Side-chain replacements in an antibody Fv against a zinc-ribbon domain-containing protein

The site on this zinc-ribbon domain-containing protein posed a problem of mixed chemistry. Hydrophobic side chains lay among polar groups and charges of both signs, spread over strands, loops and helix. A binder had to cover the nonpolar surface while finding partners for any polar groups it shielded from water.

Target sequence: MSYRPIISNVEEASNNEKDGLYEFIFYLADGTECRTFYNRYPEWKMTNITRLQKTPCPVCRKDFICRCMESFRDNLQQQVIDNEWLEKAIVK

Starting Fv: VH: EVQLQQSGAELVRPGASVKLSCTASGFDITSYVMHWVKQRPEQGLEWIGRIYPGSGDTEYDPSFQGKATITADTSSNTAYLELSSLTSEDTAVYYCTRMNDSTAFSLDYWGQGTSVTVSS VL: DIQMTQSPASLSASVGETVTITCRASGNIGNYLAWYQQKQGKSPQLLVYNVAFLADGVPSRFSGSGSGTQYSLKINSLQPEDFGSYYCQHDDSDFRLTFGGGTKLEVK

Modelled complex:
Amino acid sequence: MSYRPIISNVEEASNNEKDGLYEFIFYLADGTECRTFYNRYPEWKMTNITRLQKTPCPVCRKDFICRCMESFRDNLQQQVIDNEWLEKAIVK
Amino acid sequence: EVQLQQSGAELVRPGASVKLSCTASGFDITSYVMHWVKQRPEQGLEWIGRIYPGSGDTEYDPSFQGKATITADTSSNTAYLELSSLTSEDTAVYYCTRMNDSTAFSLDYWGQGTSVTVSS
Amino acid sequence: DIQMTQSPASLSASVGETVTITCRASGNIGNYLAWYQQKQGKSPQLLVYNVAFLADGVPSRFSGSGSGTQYSLKINSLQPEDFGSYYCQHDDSDFRLTFGGGTKLEVK
Repeated sequence: MSYRPIISNVEEASNNEKDGLYEFIFYLADGTECRTFYNRYPEWKMTNITRLQKTPCPVCRKDFICRCMESFRDNLQQQVIDNEWLEKAIVK
Repeated sequence: EVQLQQSGAELVRPGASVKLSCTASGFDITSYVMHWVKQRPEQGLEWIGRIYPGSGDTEYDPSFQGKATITADTSSNTAYLELSSLTSEDTAVYYCTRMNDSTAFSLDYWGQGTSVTVSS
Repeated sequence: DIQMTQSPASLSASVGETVTITCRASGNIGNYLAWYQQKQGKSPQLLVYNVAFLADGVPSRFSGSGSGTQYSLKINSLQPEDFGSYYCQHDDSDFRLTFGGGTKLEVK
């Protein structure tokens, strides 16, 4: 079975509102944490994703830097759209 | 504070070998990818290779295969670059640098560089 | 293997001008691109990551853009401290790096 990420929460990490550049922390149900990079305009578009090194990678099992989460960009973006995660994270 | 402190300048003869060091403080190198970069006088940046210090896994640019050997000592938080069979083409400044996932896999901290001069 | 062609190789400009440096990849690099500034006699420093995100402390007169195979660094209202060399850099899935050939930005 391939890995299936599930977003449990999203927090805004930083923004540059003037240029529409945002960074979020995605908390996944299995405890994985990812940093995501977004362009807001003309529409929200994820431009990169990295796994934070607080837990081993759920795919390659390494506890250091890797790019495995890039394979799930589209899946995670669909969850963001379906659950309005970015809107919720921005509104405090 | 994050720092990468590199070893001092080297004056060496052709055919010799040299081993350069890069000691990290303020972070654990086993959590990052460490890169080495060459810059000849008045020239651009050339990637030499990288190491995952936690596993010891390395990759090299093909032009440095057989020339460069990258190692790490996790107990001293130090990465090493060894250059063998030195020629005048190896005269350059050598930088170590850290790749960080929080900056989208960019090189966010650089050592001060080590000058290597190969002279007859 | 991806090759990065950076242009121009050198550029003379006056304080207050707006300049643009370009980096062209031999294939699609999927936004895995950063820019570095190297002042004379100093180590390179991270300037822009993930195409457009400014590193901490970088002034807003710097901006990065691009996608696919073509990327640009723009400096609005050039300041005296901006002179030096600029490099683009791509990384692949094995974290192999490729640097552009560099652009030397000189005063005049």

All structures and effects on binding were computed, not measured. HC and LC mark the binder's heavy and light chains, each numbered sequentially and not by an antibody convention.

The first design carried LC Asp91Glu in CDR-L3, where the aspartate formed a salt bridge and a backbone hydrogen bond with target Arg67. Here the replacement kept predicted binding about steady. Glutamate only grazed Arg67, and contacts elsewhere with target Phe64 and Cys66 were lost, which suggested that these interactions were dispensable. The starting Fv remained the running best.

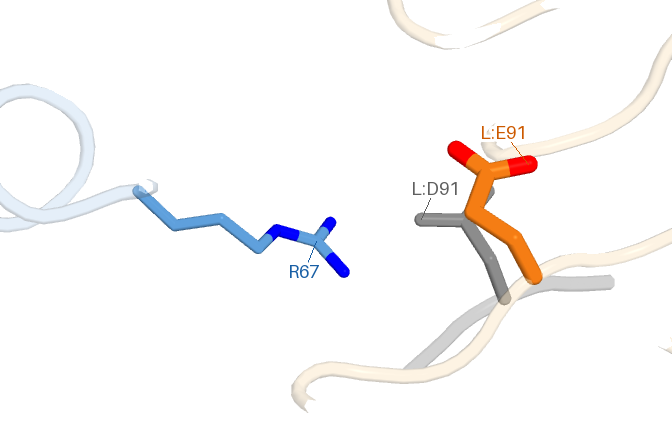
LC Asp91Glu beside target Arg67, with the old side chain in gray, the new one in orange and the target in blue. The close-ups each come from a single predicted structure, whose polar contacts are dashed; the description keeps to bonds found in a majority of the models.

HC Ser55Asp changed a CDR-H2 serine that rested against target Phe64. Carrying it, the modelled complex appeared more stable than the running best, and the replacement was kept. Aspartate stayed against Phe64 and formed a salt bridge with target Lys62. Elsewhere, LC Asn31 settled onto target Thr47, while CDR-L3 gave up some contact with target Cys66 and Arg67. The gain may have come from the charge, or simply from a larger polar side chain fitting better beside Phe64.

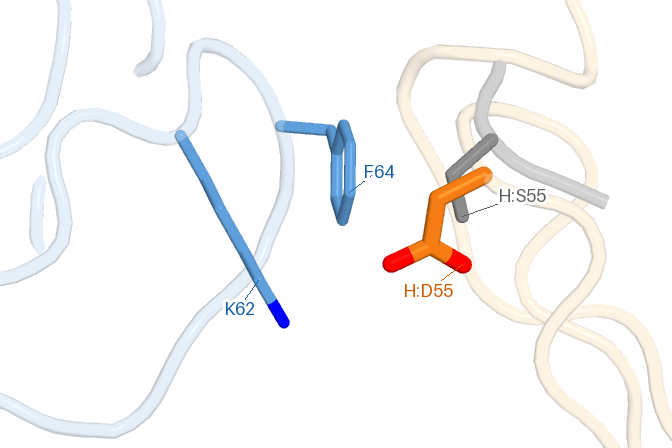
HC Ser55Asp with target Lys62 and Phe64.

HC Phe105Gly replaced a CDR-H3 ring that lay against target Thr50, Ile65 and Arg67. Predicted affinity was lower than that of the running best, and the design was set aside. Glycine scarcely reached Ile65, and HC Asp101 traded its packing against target Thr50 for contacts with target Leu52 and Gln53. These probably could not make up for the surface the ring had buried.

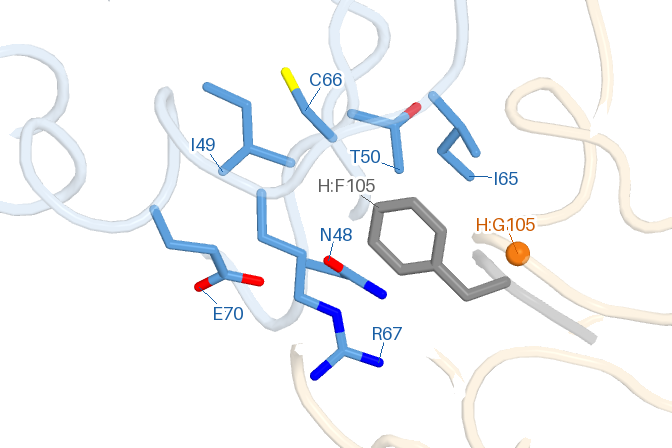
HC Phe105Gly among target residues including Thr50, Ile65, Cys66 and Arg67.

HC Val33Phe altered a CDR-H1 valine in contact with target Ile65. With this replacement, the expected affinity for the target fell sharply, so valine stayed. The binder could not be placed reliably on the target, leaving no new contacts to interpret. A plausible explanation was that a phenyl ring did not fit a space suited to a compact, branched side chain.

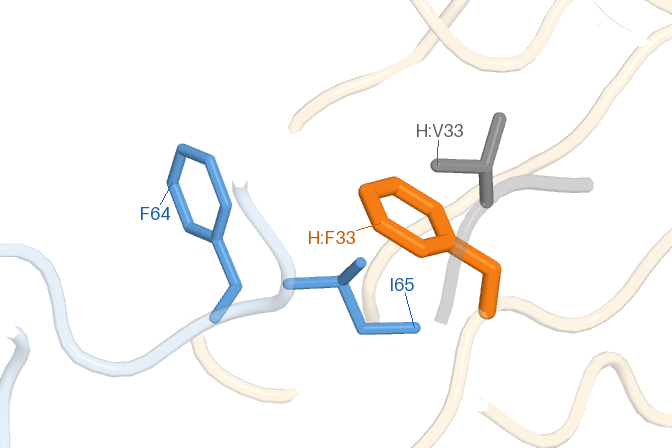
HC Val33Phe with target Phe64 and Ile65.

HC Asp101Thr lay in CDR-H3, where the aspartate touched target Thr50 and Ile65, hydrogen bonded to target Gln53 and made a backbone hydrogen bond to Thr50. In the prediction this variant looked like a better binder than the running best, and it was carried forward with HC Ser55Asp. Threonine preserved all those contacts. HC Ser102 gained a backbone hydrogen bond to target Arg35 and LC Tyr49 closed against target Glu23, though LC Tyr32 lost a hydrogen bond to target Arg73. A neutral side chain was probably cheaper to bury beside Ile65 than a carboxylate.

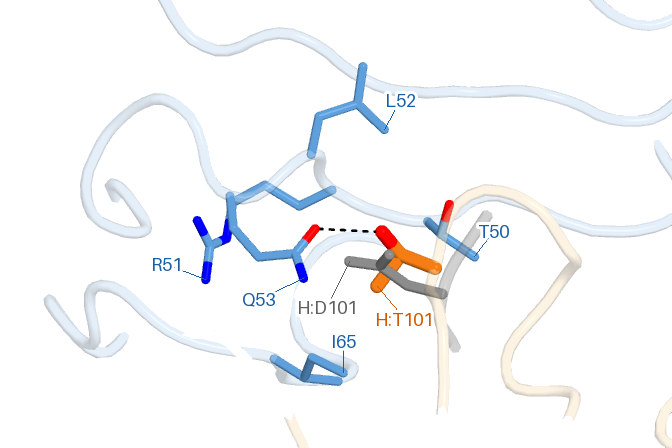
HC Asp101Thr with target Thr50, Arg51, Leu52, Gln53 and Ile65.

LC Asn50Ile changed a CDR-L2 asparagine that hydrogen bonded to target Thr47 and Asn48 and leaned on the latter. The variant behaved as a compromised binder in the model and was dropped. Isoleucine still touched Asn48, but its side chain could not hydrogen bond, and LC Asn31 also let go of Thr47. A new backbone hydrogen bond from LC Gly30 to target Asn48 apparently did not repay the loss of this polar network.

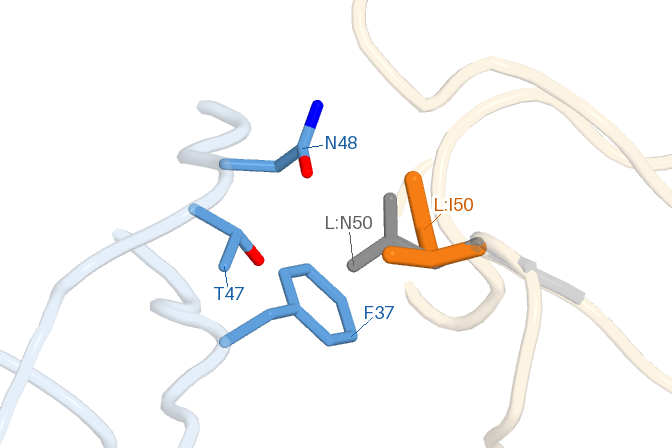
LC Asn50Ile near target Phe37, Thr47 and Asn48.

HC Asp55Asn exchanged an acid for its amide. In the running best, the aspartate touched target Phe64 but no longer showed the salt bridge to target Lys62. Here the replacement left computed binding essentially unchanged, and aspartate was retained. Asparagine met Phe64 too, suggesting that size and shape counted for more than charge at this position.

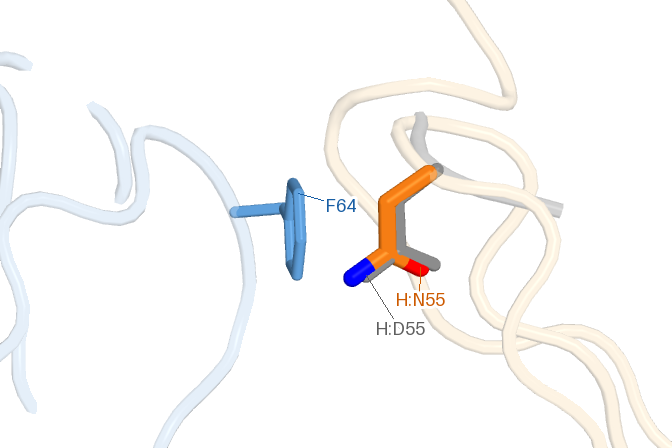
HC Asp55Asn beside target Phe64.

HC Phe105Tyr added a hydroxyl to the ring that contacted target Thr50, Ile65 and Arg67. With tyrosine there, the complex was predicted to be more stable than the running best, and the replacement joined HC Ser55Asp/Asp101Thr. The ring held its contacts and gained a hydrogen bond to the backbone of target Cys66. Since no other contact changed, that bond was the likely source of the improvement.

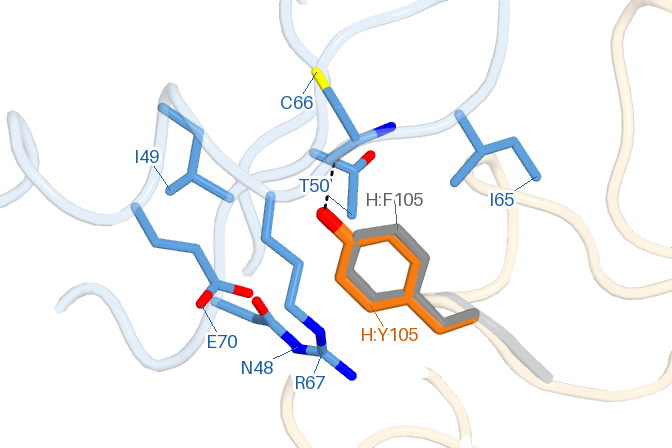
HC Phe105Tyr among target residues including Thr50, Ile65, Cys66 and Arg67.

HC Gly54Asn gave a side chain to a CDR-H2 glycine that only brushed target Phe64. Computed affinity came out lower than for the running best, so glycine stayed. Asparagine hydrogen bonded to target Asp63 and lay against Phe64, but HC Asp55 lost its own contact with that ring, and LC Asn31 came away from target Thr47. The added bulk, or the loss of glycine's backbone freedom, may have shifted how the Fv sat.

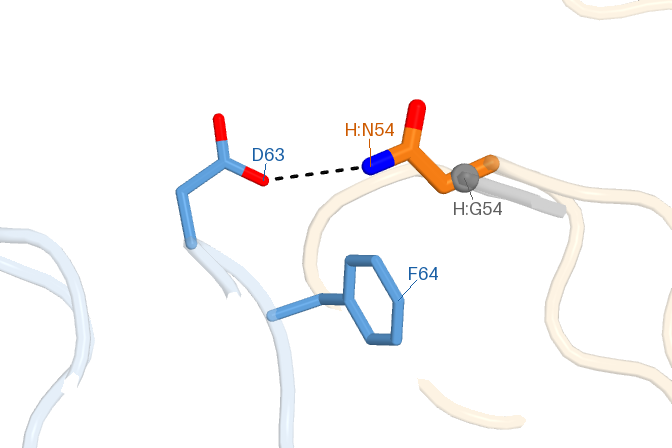
HC Gly54Asn with target Asp63 and Phe64.

LC Ser93Asp changed a CDR-L3 serine in marginal contact with target Arg67. With it, predicted affinity stayed about where it was, and the running best stood. The aspartate made a backbone hydrogen bond to Arg67 but no salt bridge. Its charge perhaps had little to add, since LC Asp91 already paired with that arginine.

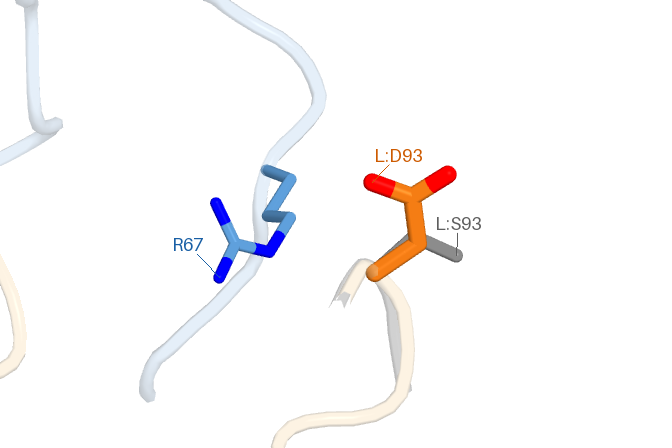
LC Ser93Asp beside target Arg67.

LC Asn31His replaced a CDR-L1 asparagine that sat against target Thr47 and hydrogen bonded to its backbone. As modelled, the variant looked like neither a better nor a worse binder than the running best, and it was not adopted. Histidine kept the contact without the hydrogen bond, implying that the bond contributed little or that the ring compensated for it.

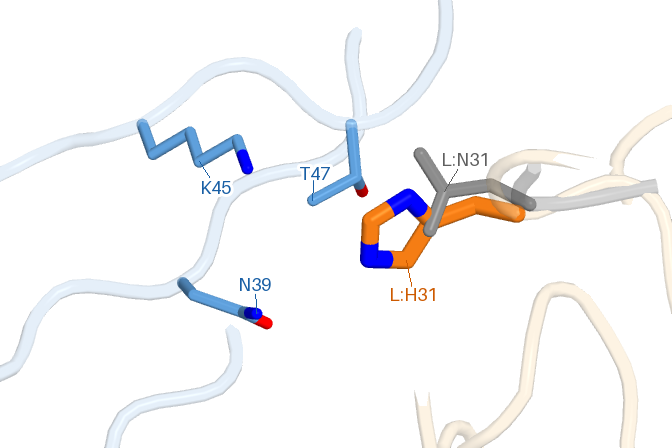
LC Asn31His with target Asn39, Lys45 and Thr47.

LC Tyr49Arg altered a framework tyrosine that hydrogen bonded to target Glu23 and lay across both Glu23 and target Phe37. The variant was predicted to be a severely compromised binder and was discarded. Arginine formed a salt bridge with Glu23 but lost the packing against both residues, and LC Asn31 parted from target Thr47. The ion pair was probably a poor exchange for aromatic cover over Phe37.

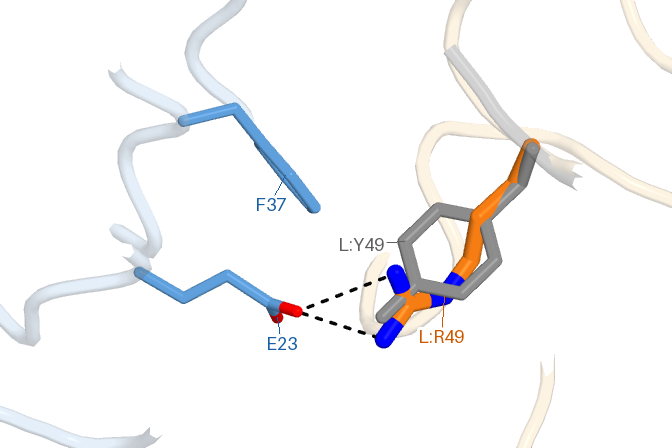
LC Tyr49Arg with target Glu23 and Phe37.

HC Tyr105Gly replaced the tyrosine that spanned target Thr50, Ile65 and Arg67 and bonded to the backbone of target Cys66. Here the replacement lowered predicted binding greatly, and tyrosine was kept. Glycine made only glancing contact with Ile65, while HC Thr101 lost packing against Thr50 and LC Asn31 against target Thr47. New contacts appeared, including HC Met99 with target Ile65 and LC Asn50 with target Phe37, but they seemed no substitute for the ring and its hydroxyl.

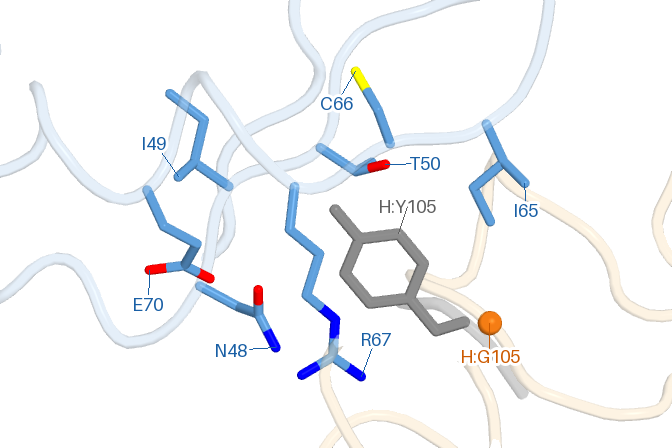
HC Tyr105Gly among target residues including Thr50, Ile65, Cys66 and Arg67.

LC Tyr32Trp changed a CDR-L1 tyrosine that rested on target Arg67 and Glu70 and hydrogen bonded to the glutamate. Carrying tryptophan, the computed complex appeared far less stable than the running best, and the design was dropped. The indole touched target Asn48, Thr50 and Glu70, but the Arg67 contact and the hydrogen bond were gone. Other contacts rearranged, with HC Thr101 losing its packing against Thr50 and LC Asn31 leaving target Thr47. The larger ring probably crowded its neighbours.

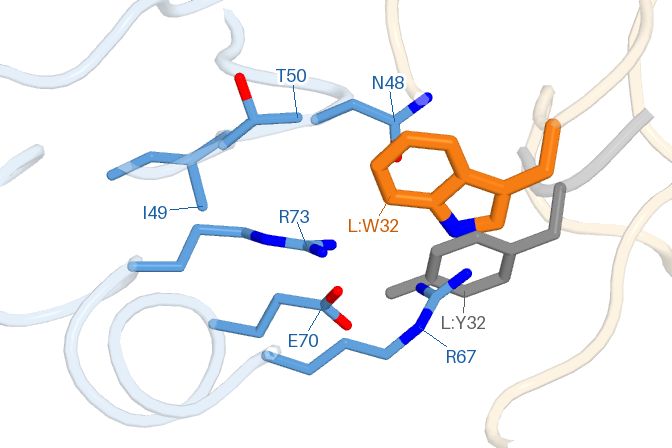
LC Tyr32Trp among target residues including Asn48, Thr50, Arg67 and Glu70.

HC Tyr52Lys replaced a CDR-H2 tyrosine lying against target Phe64. Expected affinity was similar to that of the running best, which was retained. Lysine also met Phe64, presumably through its methylene chain, and LC Phe95 regained contact with target Cys66. This position seemed not to require an aromatic ring.

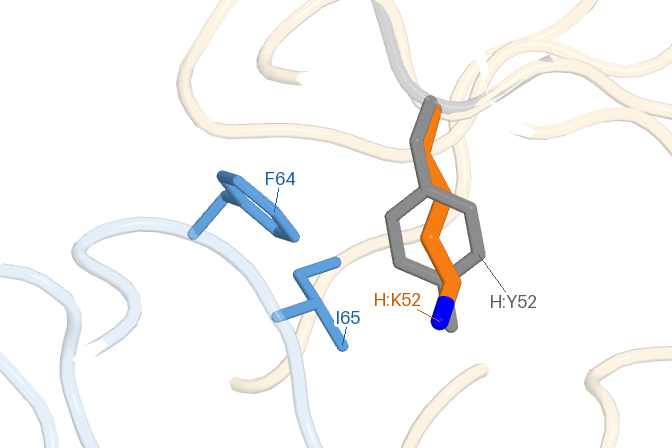
HC Tyr52Lys with target Phe64 and Ile65.

The best design overall was HC Ser55Asp/Asp101Thr/Phe105Tyr, with the light chain unchanged. It was predicted to bind far better than the starting Fv, and its interface was modelled with confidence.

Final sequence: VH: EVQLQQSGAELVRPGASVKLSCTASGFDITSYVMHWVKQRPEQGLEWIGRIYPGDGDTEYDPSFQGKATITADTSSNTAYLELSSLTSEDTAVYYCTRMNTSTAYSLDYWGQGTSVTVSS VL: DIQMTQSPASLSASVGETVTITCRASGNIGNYLAWYQQKQGKSPQLLVYNVAFLADGVPSRFSGSGSGTQYSLKINSLQPEDFGSYYCQHDDSDFRLTFGGGTKLEVK

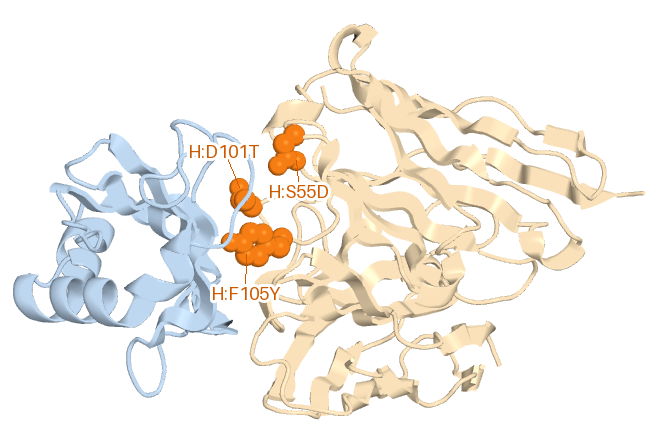
The whole final complex, with the target in pale blue, the binder in pale orange and the HC Ser55Asp/Asp101Thr/Phe105Tyr side chains as orange spheres.

The predictions favored a binder anchored by CDR-H3 on target Thr50, Ile65 and Arg67. That meant an aromatic ring at HC 105, preferably tyrosine to reach the backbone of target Cys66, and neutral threonine over aspartate at HC 101. In the light chain, they favored LC Tyr32 against target Arg67 and Glu70, LC Tyr49 over target Glu23 and Phe37, and a hydrogen-bonding asparagine at LC 50 for target Thr47 and Asn48. Beside target Phe64, either aspartate or asparagine served at HC 55. HC 52 and LC 31, 91 and 93 each tolerated the replacement tried.

The predictions argued against removing the ring at HC 105 or LC 49, making LC 50 nonpolar, and adding bulk at HC 33, HC 54 or LC 32. A new salt bridge or hydrogen bond did not help where it came with the loss of packing at or beside the replaced residue. What the predictions rewarded was a modest change that kept a residue's existing contacts and refined its polar chemistry.